# Substitutions in a nanobody designed against ketosteroid isomerase

The target is ketosteroid isomerase from Actinomycetes: MSTIPAAIERFVSATNDGDTEAFVAAFTPDAYLNDWGREFHGRDGVRSWSSTDNIGVQSHFDVVSVEQPDSPGTYVVVLRVSGNGYNGTGPLTFVLQDGLIARLIISE

The starting nanobody, numbered sequentially rather than by an antibody scheme, is: ELQLVESGGGLVQAGGSLTVSCAASGFTFSDYNVGWSRQAPGKERELVAAIYGTDHTIYADTVKGRFTISRDNAKNTLYLQMNSLKPEDTAMYYCAAREPFTDDPTEVSKLYWGQGTQVTVSG

Computed backbone of the complex, before any changes:
Amino acid sequence: MSTIPAAIERFVSATNDGDTEAFVAAFTPDAYLNDWGREFHGRDGVRSWSSTDNIGVQSHFDVVSVEQPDSPGTYVVVLRVSGNGYNGTGPLTFVLQDGLIARLIISE
Amino acid sequence: ELQLVESGGGLVQAGGSLTVSCAASGFTFSDYNVGWSRQAPGKERELVAAIYGTDHTIYADTVKGRFTISRDNAKNTLYLQMNSLKPEDTAMYYCAAREPFTDDPTEVSKLYWGQGTQVTVSG
């Protein structure tokens, strides 16, 4: 089992703490977030996503598992998501660059 | 057995309106994350609109202000009202439902899809 990278730990803890600035800081300045085809660009995009889909709906994350597939810098994290928005357990794919989240893909 | 059946698709002129419906059986919509996705030729399936929890609605930016998702829990039916339709909205529209939680913390929430209903916007 791979160690969870610090940026992903910050993504999880900032969400659980409702700390928007810490959440946004876990991403690269030009990050890409795709939520089932909904696209969000840069830290402004990530902040927007968090306000409507994440911290803004009081999401809480519990880490279920972490895998590192054969792609360097890629992590698949299964999160149990609870709160006032989406409730369910599913995979999130993180691509890291320079110790920060460059891409976050949420899909089936 | 859980089933999702879409209906209401068809051919419509640009600028027109159309409502698609999804009837569910074998489960109660109010317990699930529910939504509409679409897939246009040569493109990946994308979320159009969803209802999470009781009242939290999500829309793709490309449809916000034009499409409205709603559900009727008494009829176990999900709706998508599509107004001001554009040729770019042409796609197969799929109803989806996803389980919230199970007792097994390692289990990924199961996702169910309908077979889709075609919406074609001409002009």

Every structure and change in binding here is computed, and none is measured.

## 1. Position 102

Binder T102, in CDR3, has no lasting contact with the target. What does T to E at position 102 do?

It is expected to make little difference, so the starting sequence remains the working design. E102 finds no steady partner either, which probably explains why the added charge goes unnoticed.

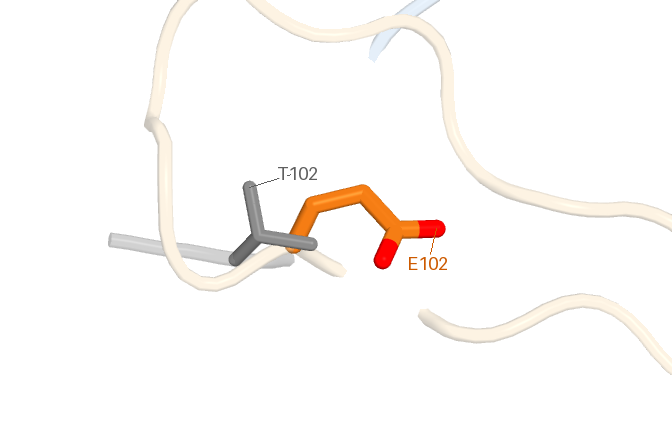
T to E at position 102, with the old side chain gray and the new one orange; target residues, blue elsewhere, are too distant to appear. Here and below, any dashes link polar atoms that lie close in one sampled model; the text counts only contacts that most of the models share.

## 2. Position 52

In CDR2, Y52 rests against target G85 and Y86. How does Y to R at position 52 fare?

The substitution is computed to be favorable and enters the working design. R52 forms salt bridges with target D35 and D53 and lies against W36 and Y86. Pairing with those acids plausibly outweighs the nearby positive charge of target R38.

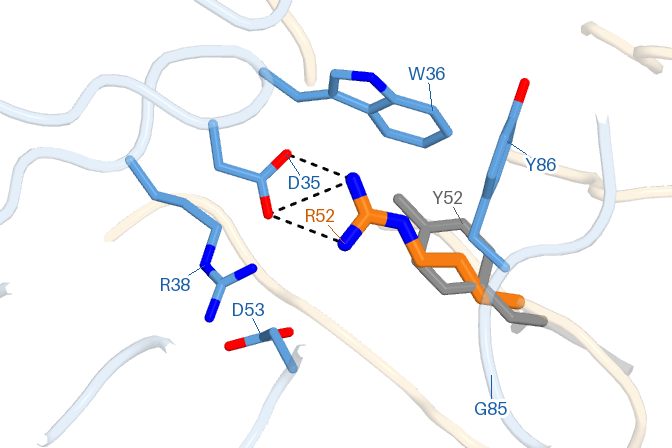
Y to R at position 52, with target D35, W36, R38, D53, G85 and Y86.

## 3. Position 98

R98, in CDR3, leans on target Y86 and hydrogen bonds to the backbone of target E108. Does R to K at position 98 matter?

It is expected to hurt, so arginine stays. K98 keeps those partners and adds a hydrogen bond to Y86, while binder L111 replaces R52 against target W36. These contacts do not clearly explain the loss.

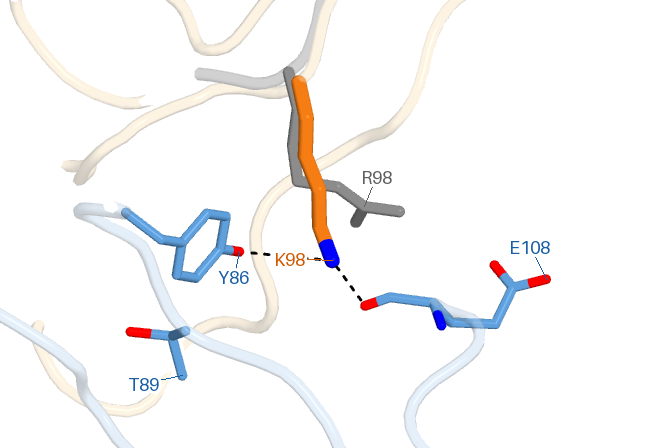
R to K at position 98, with target Y86, T89 and E108.

## 4. Positions 33, 101 and 108

N33, in CDR1, touches target Y86 and bonds to the N87 backbone. In CDR3, F101 covers target R80, V81, S82, N87 and G88, while V108 grazes target V78, T89 and G90. What follows from N to V at position 33, F to Y at position 101 and V to L at position 108?

Together they are computed to be strongly unfavorable and are dropped. The variant cannot be placed reliably on the target. A lost polar group or added bulk could be responsible, but no single substitution can be blamed.

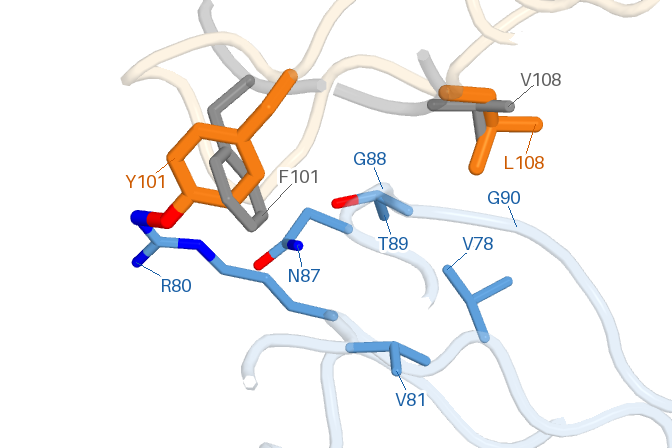
F to Y at position 101 and V to L at position 108, with target V78, R80, V81 and N87 through G90.

## 5. Positions 53, 56 and 100

In CDR2, G53 shares a backbone hydrogen bond with target G85, and H56 bonds to target D53 and the T52 backbone while touching V57. In CDR3, P100 sits against target N87. What about G to S at position 53, H to Y at position 56 and P to V at position 100?

This set is expected to help and is carried forward whole. S53 only brushes target N87, and V100 sits against it. Y56 keeps the T52 bond and spans target V57 and G85. Binder T54 gains a bond to the target N84 backbone, while R52 loses its salt bridges. A better fit of CDR2 may contribute, though the credit cannot be divided.

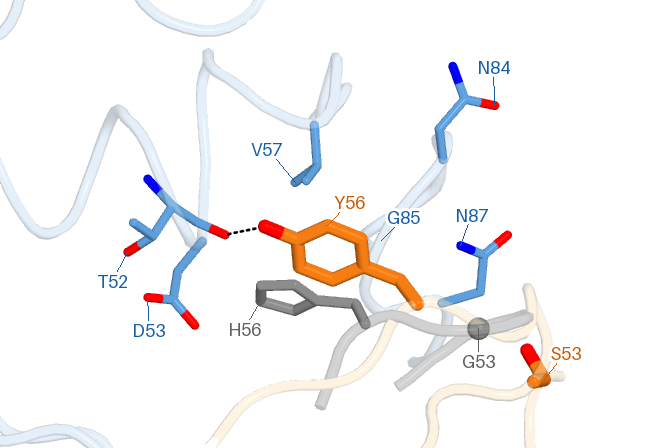
H to Y at position 56 and G to S at position 53, with target T52, D53, V57, N84, G85 and N87.

## 6. Positions 56, 100 and 108

Y56 now reaches target T52, V57 and G85, V100 meets target N87, and V108 skims target V78 and T89 through P91. What happens with Y to N at position 56, V to N at position 100 and V to N at position 108?

The combination is expected to hurt badly and is set aside. N56 retains only G85, whereas N100 and N108 keep their predecessors' contacts. That casts suspicion on the missing tyrosine without isolating it.

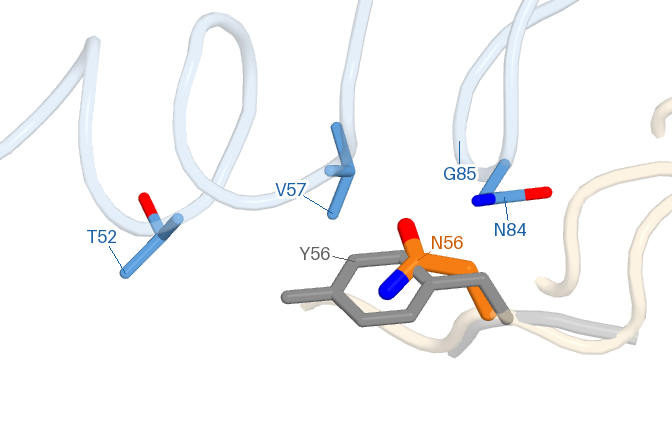
Y to N at position 56, with target T52, V57, N84 and G85.

## 7. Position 109

S109, in CDR3, uses both its backbone and its hydroxyl to bond to the backbone of T89, in a target strand. What is the effect of S to I at position 109?

It is computed to be highly unfavorable, and serine stays. No dependable arrangement of the complex emerges. Isoleucine lacks the hydroxyl, and its branched side chain may keep the backbones apart.

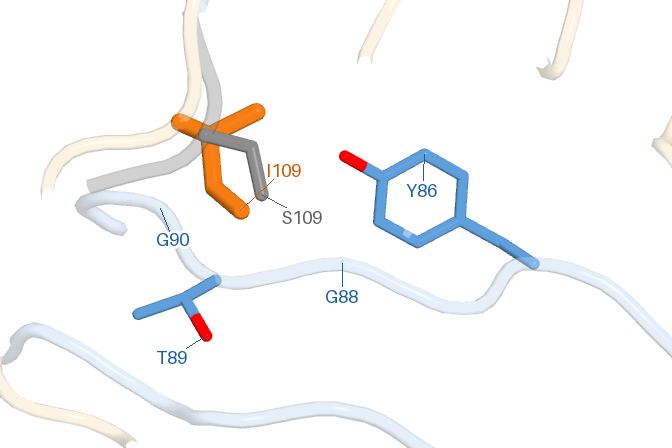
S to I at position 109, overlaid on the earlier design's pose, with target Y86, G88, T89 and G90.

## 8. Position 58

I58, in CDR2, makes only glancing contact with target R38 and D53. Does I to P at position 58 change anything?

Proline is expected to hurt and is not kept. P58 has the same faint contacts, so these offer no explanation. Its ring and missing amide hydrogen may suit the binder's own backbone poorly.

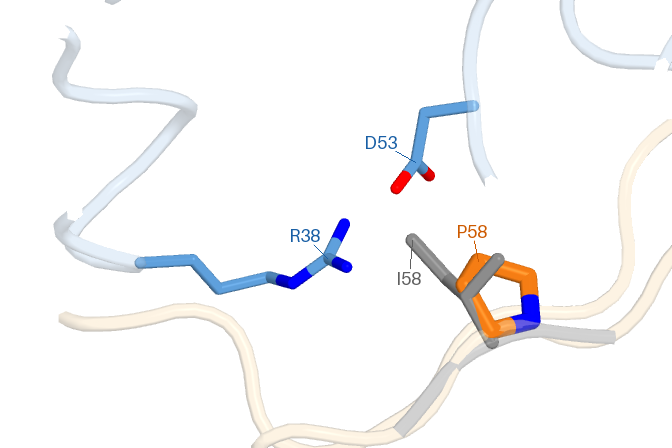
I to P at position 58, with target R38 and D53.

## 9. Position 52

R52 currently lies against target G85 and Y86, close to the like charge of R38. Where does R to Y at position 52 lead?

The return to tyrosine is computed to be favorable and joins the working design. Y52 covers G85 and Y86, and binder I58 settles against R38. Arginine was favored when it had salt bridges; with those gone, a neutral ring probably offers similar packing without the repulsion.

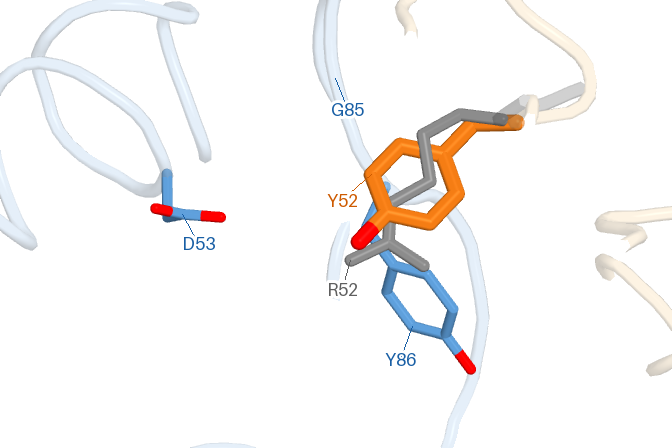
R to Y at position 52, with target D53, G85 and Y86.

## 10. Positions 54, 58 and 109

T54, in CDR2, bonds to the backbone of target N84 and G85, I58 touches target R38, and S109 pairs with target T89. How do T to A at position 54, I to T at position 58 and S to R at position 109 fare?

They are expected to hurt severely, leaving the working design unchanged. The nanobody's placement becomes too uncertain to read. Removing the hydroxyls at 54 and 109 is a plausible cause, but the effects are entangled.

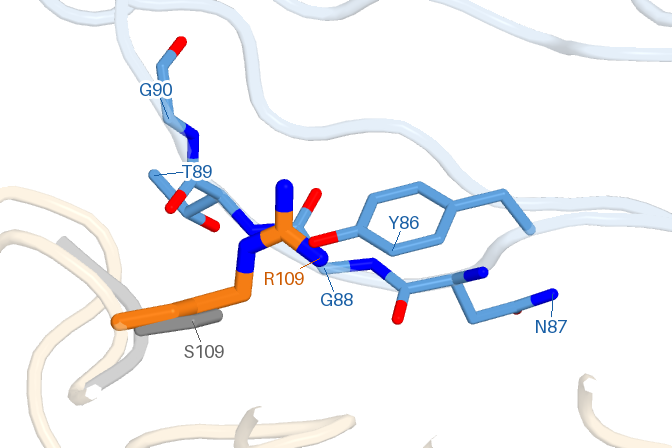
S to R at position 109, overlaid on the earlier design's pose, with target Y86 through G90.

## 11. Position 109

S109 hydrogen bonds to the target T89 backbone. What comes of S to N at position 109, which keeps the side chain polar?

This variant is computed to be unfavorable and is left behind. N109 preserves the bonding to T89, yet binder F101 loses target R80 and V81, and I58 loses target R38. Accommodating the larger side chain may shift the rest of the interface.

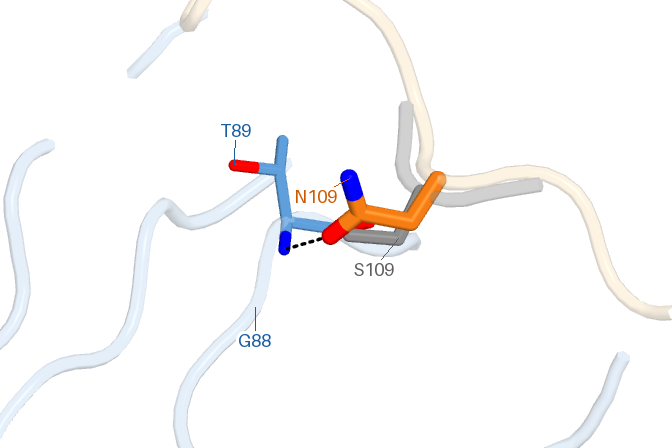
S to N at position 109, with target G88 and T89.

## 12. Position 109

With S109 still paired to target T89, what does S to H at position 109 bring?

Histidine is expected to hurt greatly, so serine remains. H109 loses the hydrogen bonds and scarcely reaches T89, while binder F101 slips off target V81 and S82. The ring seems too bulky for such a close approach.

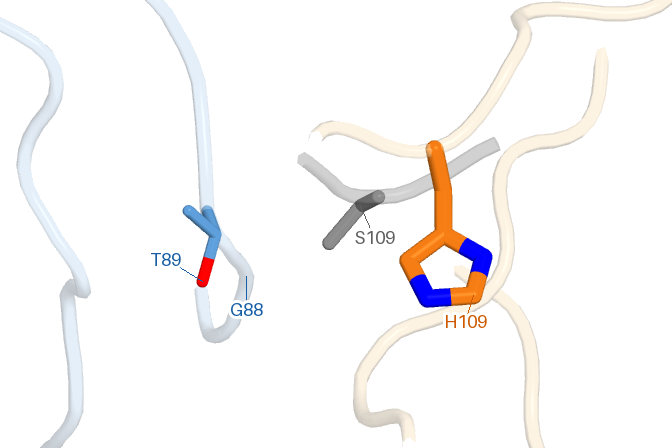
S to H at position 109, with target G88 and T89.

## 13. Positions 52, 108 and 109

Y52 covers target G85 and Y86, V108 now rests on target V78, and S109 bonds to target T89. What results from Y to A at position 52, V to G at position 108 and S to V at position 109?

The set is computed to be very unfavorable and is discarded. A52 keeps only Y86, and neither G108 nor V109 holds a steady contact. Lost packing and lost backbone pairing could each contribute.

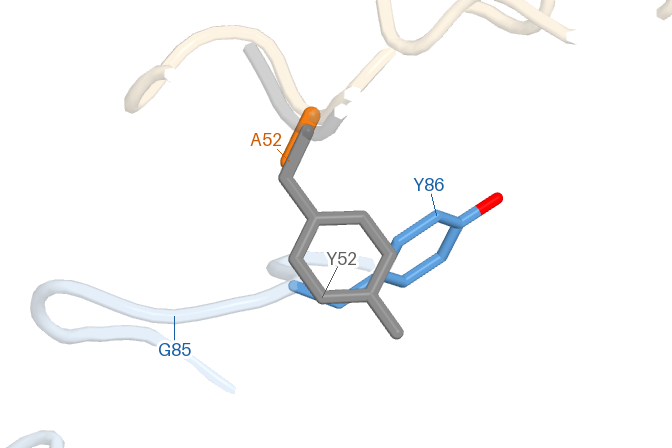
Y to A at position 52, with target G85 and Y86.

## 14. Positions 56, 99 and 106

Y56 engages target T52, V57 and G85. In CDR3, E99 grazes target N87 and G88, and T106 touches target V64. What about Y to I at position 56, E to L at position 99 and T to L at position 106?

These are expected to hurt a great deal, and none is retained. I56 merely brushes target N84 and G85, L99 has no stable partner, and L106 stays on V64. Binder S109 also loses its bonds to target T89, suggesting a disturbance that spreads beyond the substituted sites.

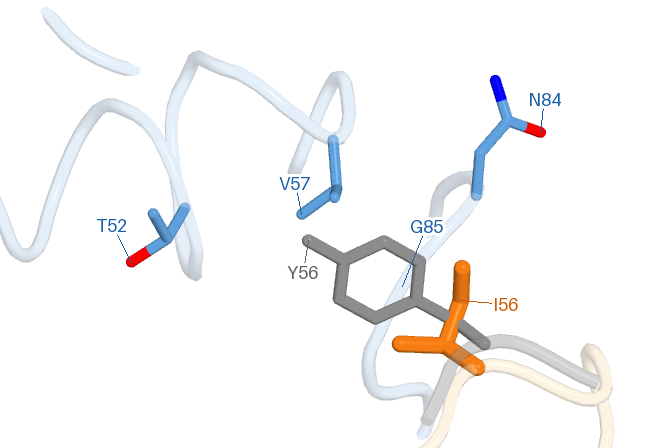
Y to I at position 56, with target T52, V57, N84 and G85.

## 15. Position 109

S109 meets the target through hydrogen bonds to T89. How does S to F at position 109 compare?

Phenylalanine is computed to be strongly unfavorable and is not adopted. F109 spreads over target V78, T89, G90 and P91, but the hydrogen bonds vanish, and the binder's framework loses contacts with target W36. The added packing apparently cannot make up for these losses.

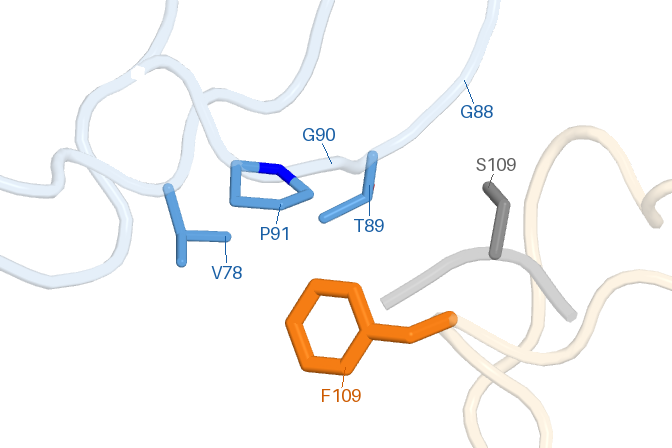
S to F at position 109, with target V78 and G88 through P91.

## 16. Position 100

V100 sits against target N87. What does V to H at position 100 do?

It is expected to hurt, and the working design keeps valine. H100 also sits against N87, so the contacts leave this result unexplained.

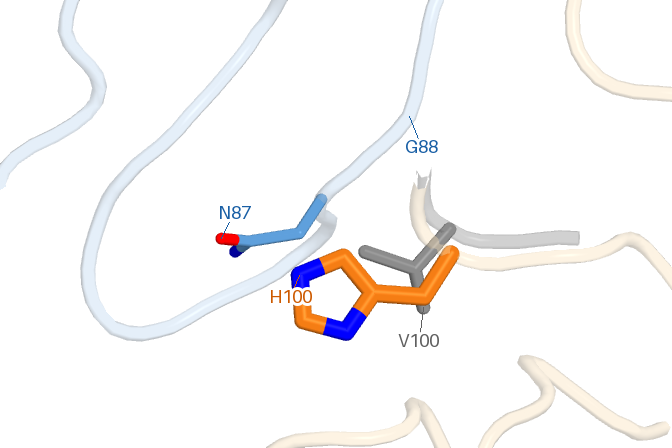
V to H at position 100, with target N87 and G88.

## 17. Positions 54, 58 and 109

T54 bonds to target N84 and G85, I58 leans on target R38, and S109 pairs with target T89. What follows from T to L at position 54, I to V at position 58 and S to E at position 109?

Computed to be highly unfavorable, this variant goes no further. L54 only skims target G83 and N84, as V58 does target R38 and D53. E109 still bonds to T89, but the pairing between backbones is gone. The loss probably reflects loosening in several places.

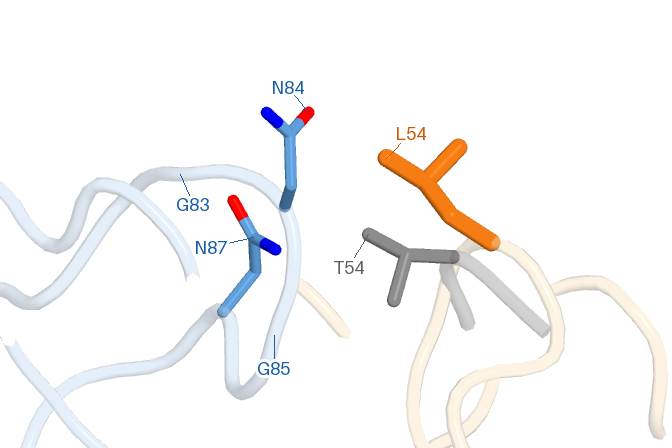
T to L at position 54, with target G83, N84, G85 and N87.

## 18. Position 98

R98 now has only light contact with target W36, Y86 and T89 through P91. How does R to K at position 98 fare in this setting?

It is computed to be roughly neutral, and arginine stays. K98 lies against Y86 and hydrogen bonds to it without evident benefit. The contrast with variant 3 suggests that the cost of a substitution depends on its surroundings.

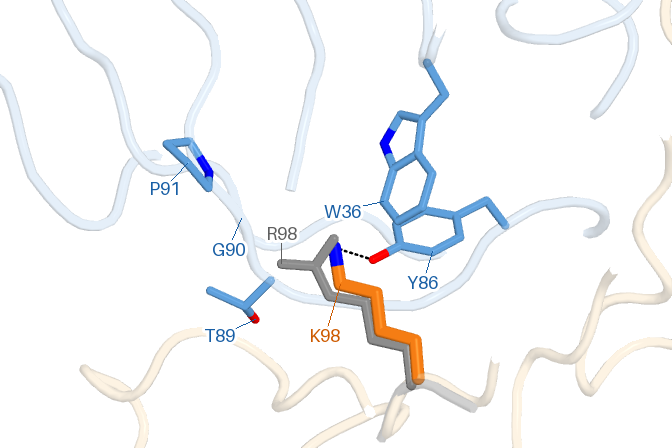
R to K at position 98, with target W36, Y86, T89, G90 and P91.

## What the predictions favor

The best design is variant 9, predicted to bind far better than the start. It carries G to S at position 53, H to Y at position 56 and P to V at position 100, with tyrosine restored at 52.

Its sequence is: ELQLVESGGGLVQAGGSLTVSCAASGFTFSDYNVGWSRQAPGKERELVAAIYSTDYTIYADTVKGRFTISRDNAKNTLYLQMNSLKPEDTAMYYCAAREVFTDDPTEVSKLYWGQGTQVTVSG

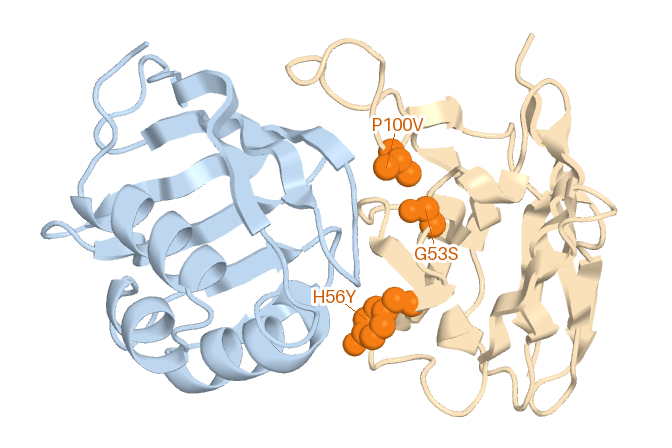
The final complex, with the target pale blue, the binder pale orange and side chains that differ from the start as orange spheres.

The predictions favor a binder that closely follows the target's loop and strand from R80 to T89. The clearest preference is for small, polar serine at binder position 109, paired with the target T89 backbone. Binder N33 and T54 also bond to the target's backbone, and F101 spreads an aromatic ring over this stretch, though none of these three is tested alone.

In CDR2, the favored design has Y52 against target G85 and Y86, Y56 reaching target T52 and V57, and hydrophobic I58 against target R38. Arginine at 52 appears useful only when it reaches the target's acids. In CDR3, modestly sized V100, T106 and V108 meet target N87, V64 and V78, respectively. Hydrophobic L47, L111 and W113 of the binder gather around target W36, but are never varied.

The predictions argue against larger residues at 109, proline at 58 and histidine at 100. Less directly, because the evidence comes from combined substitutions, they also discourage giving up the hydroxyl at 54 or the tyrosine at 56.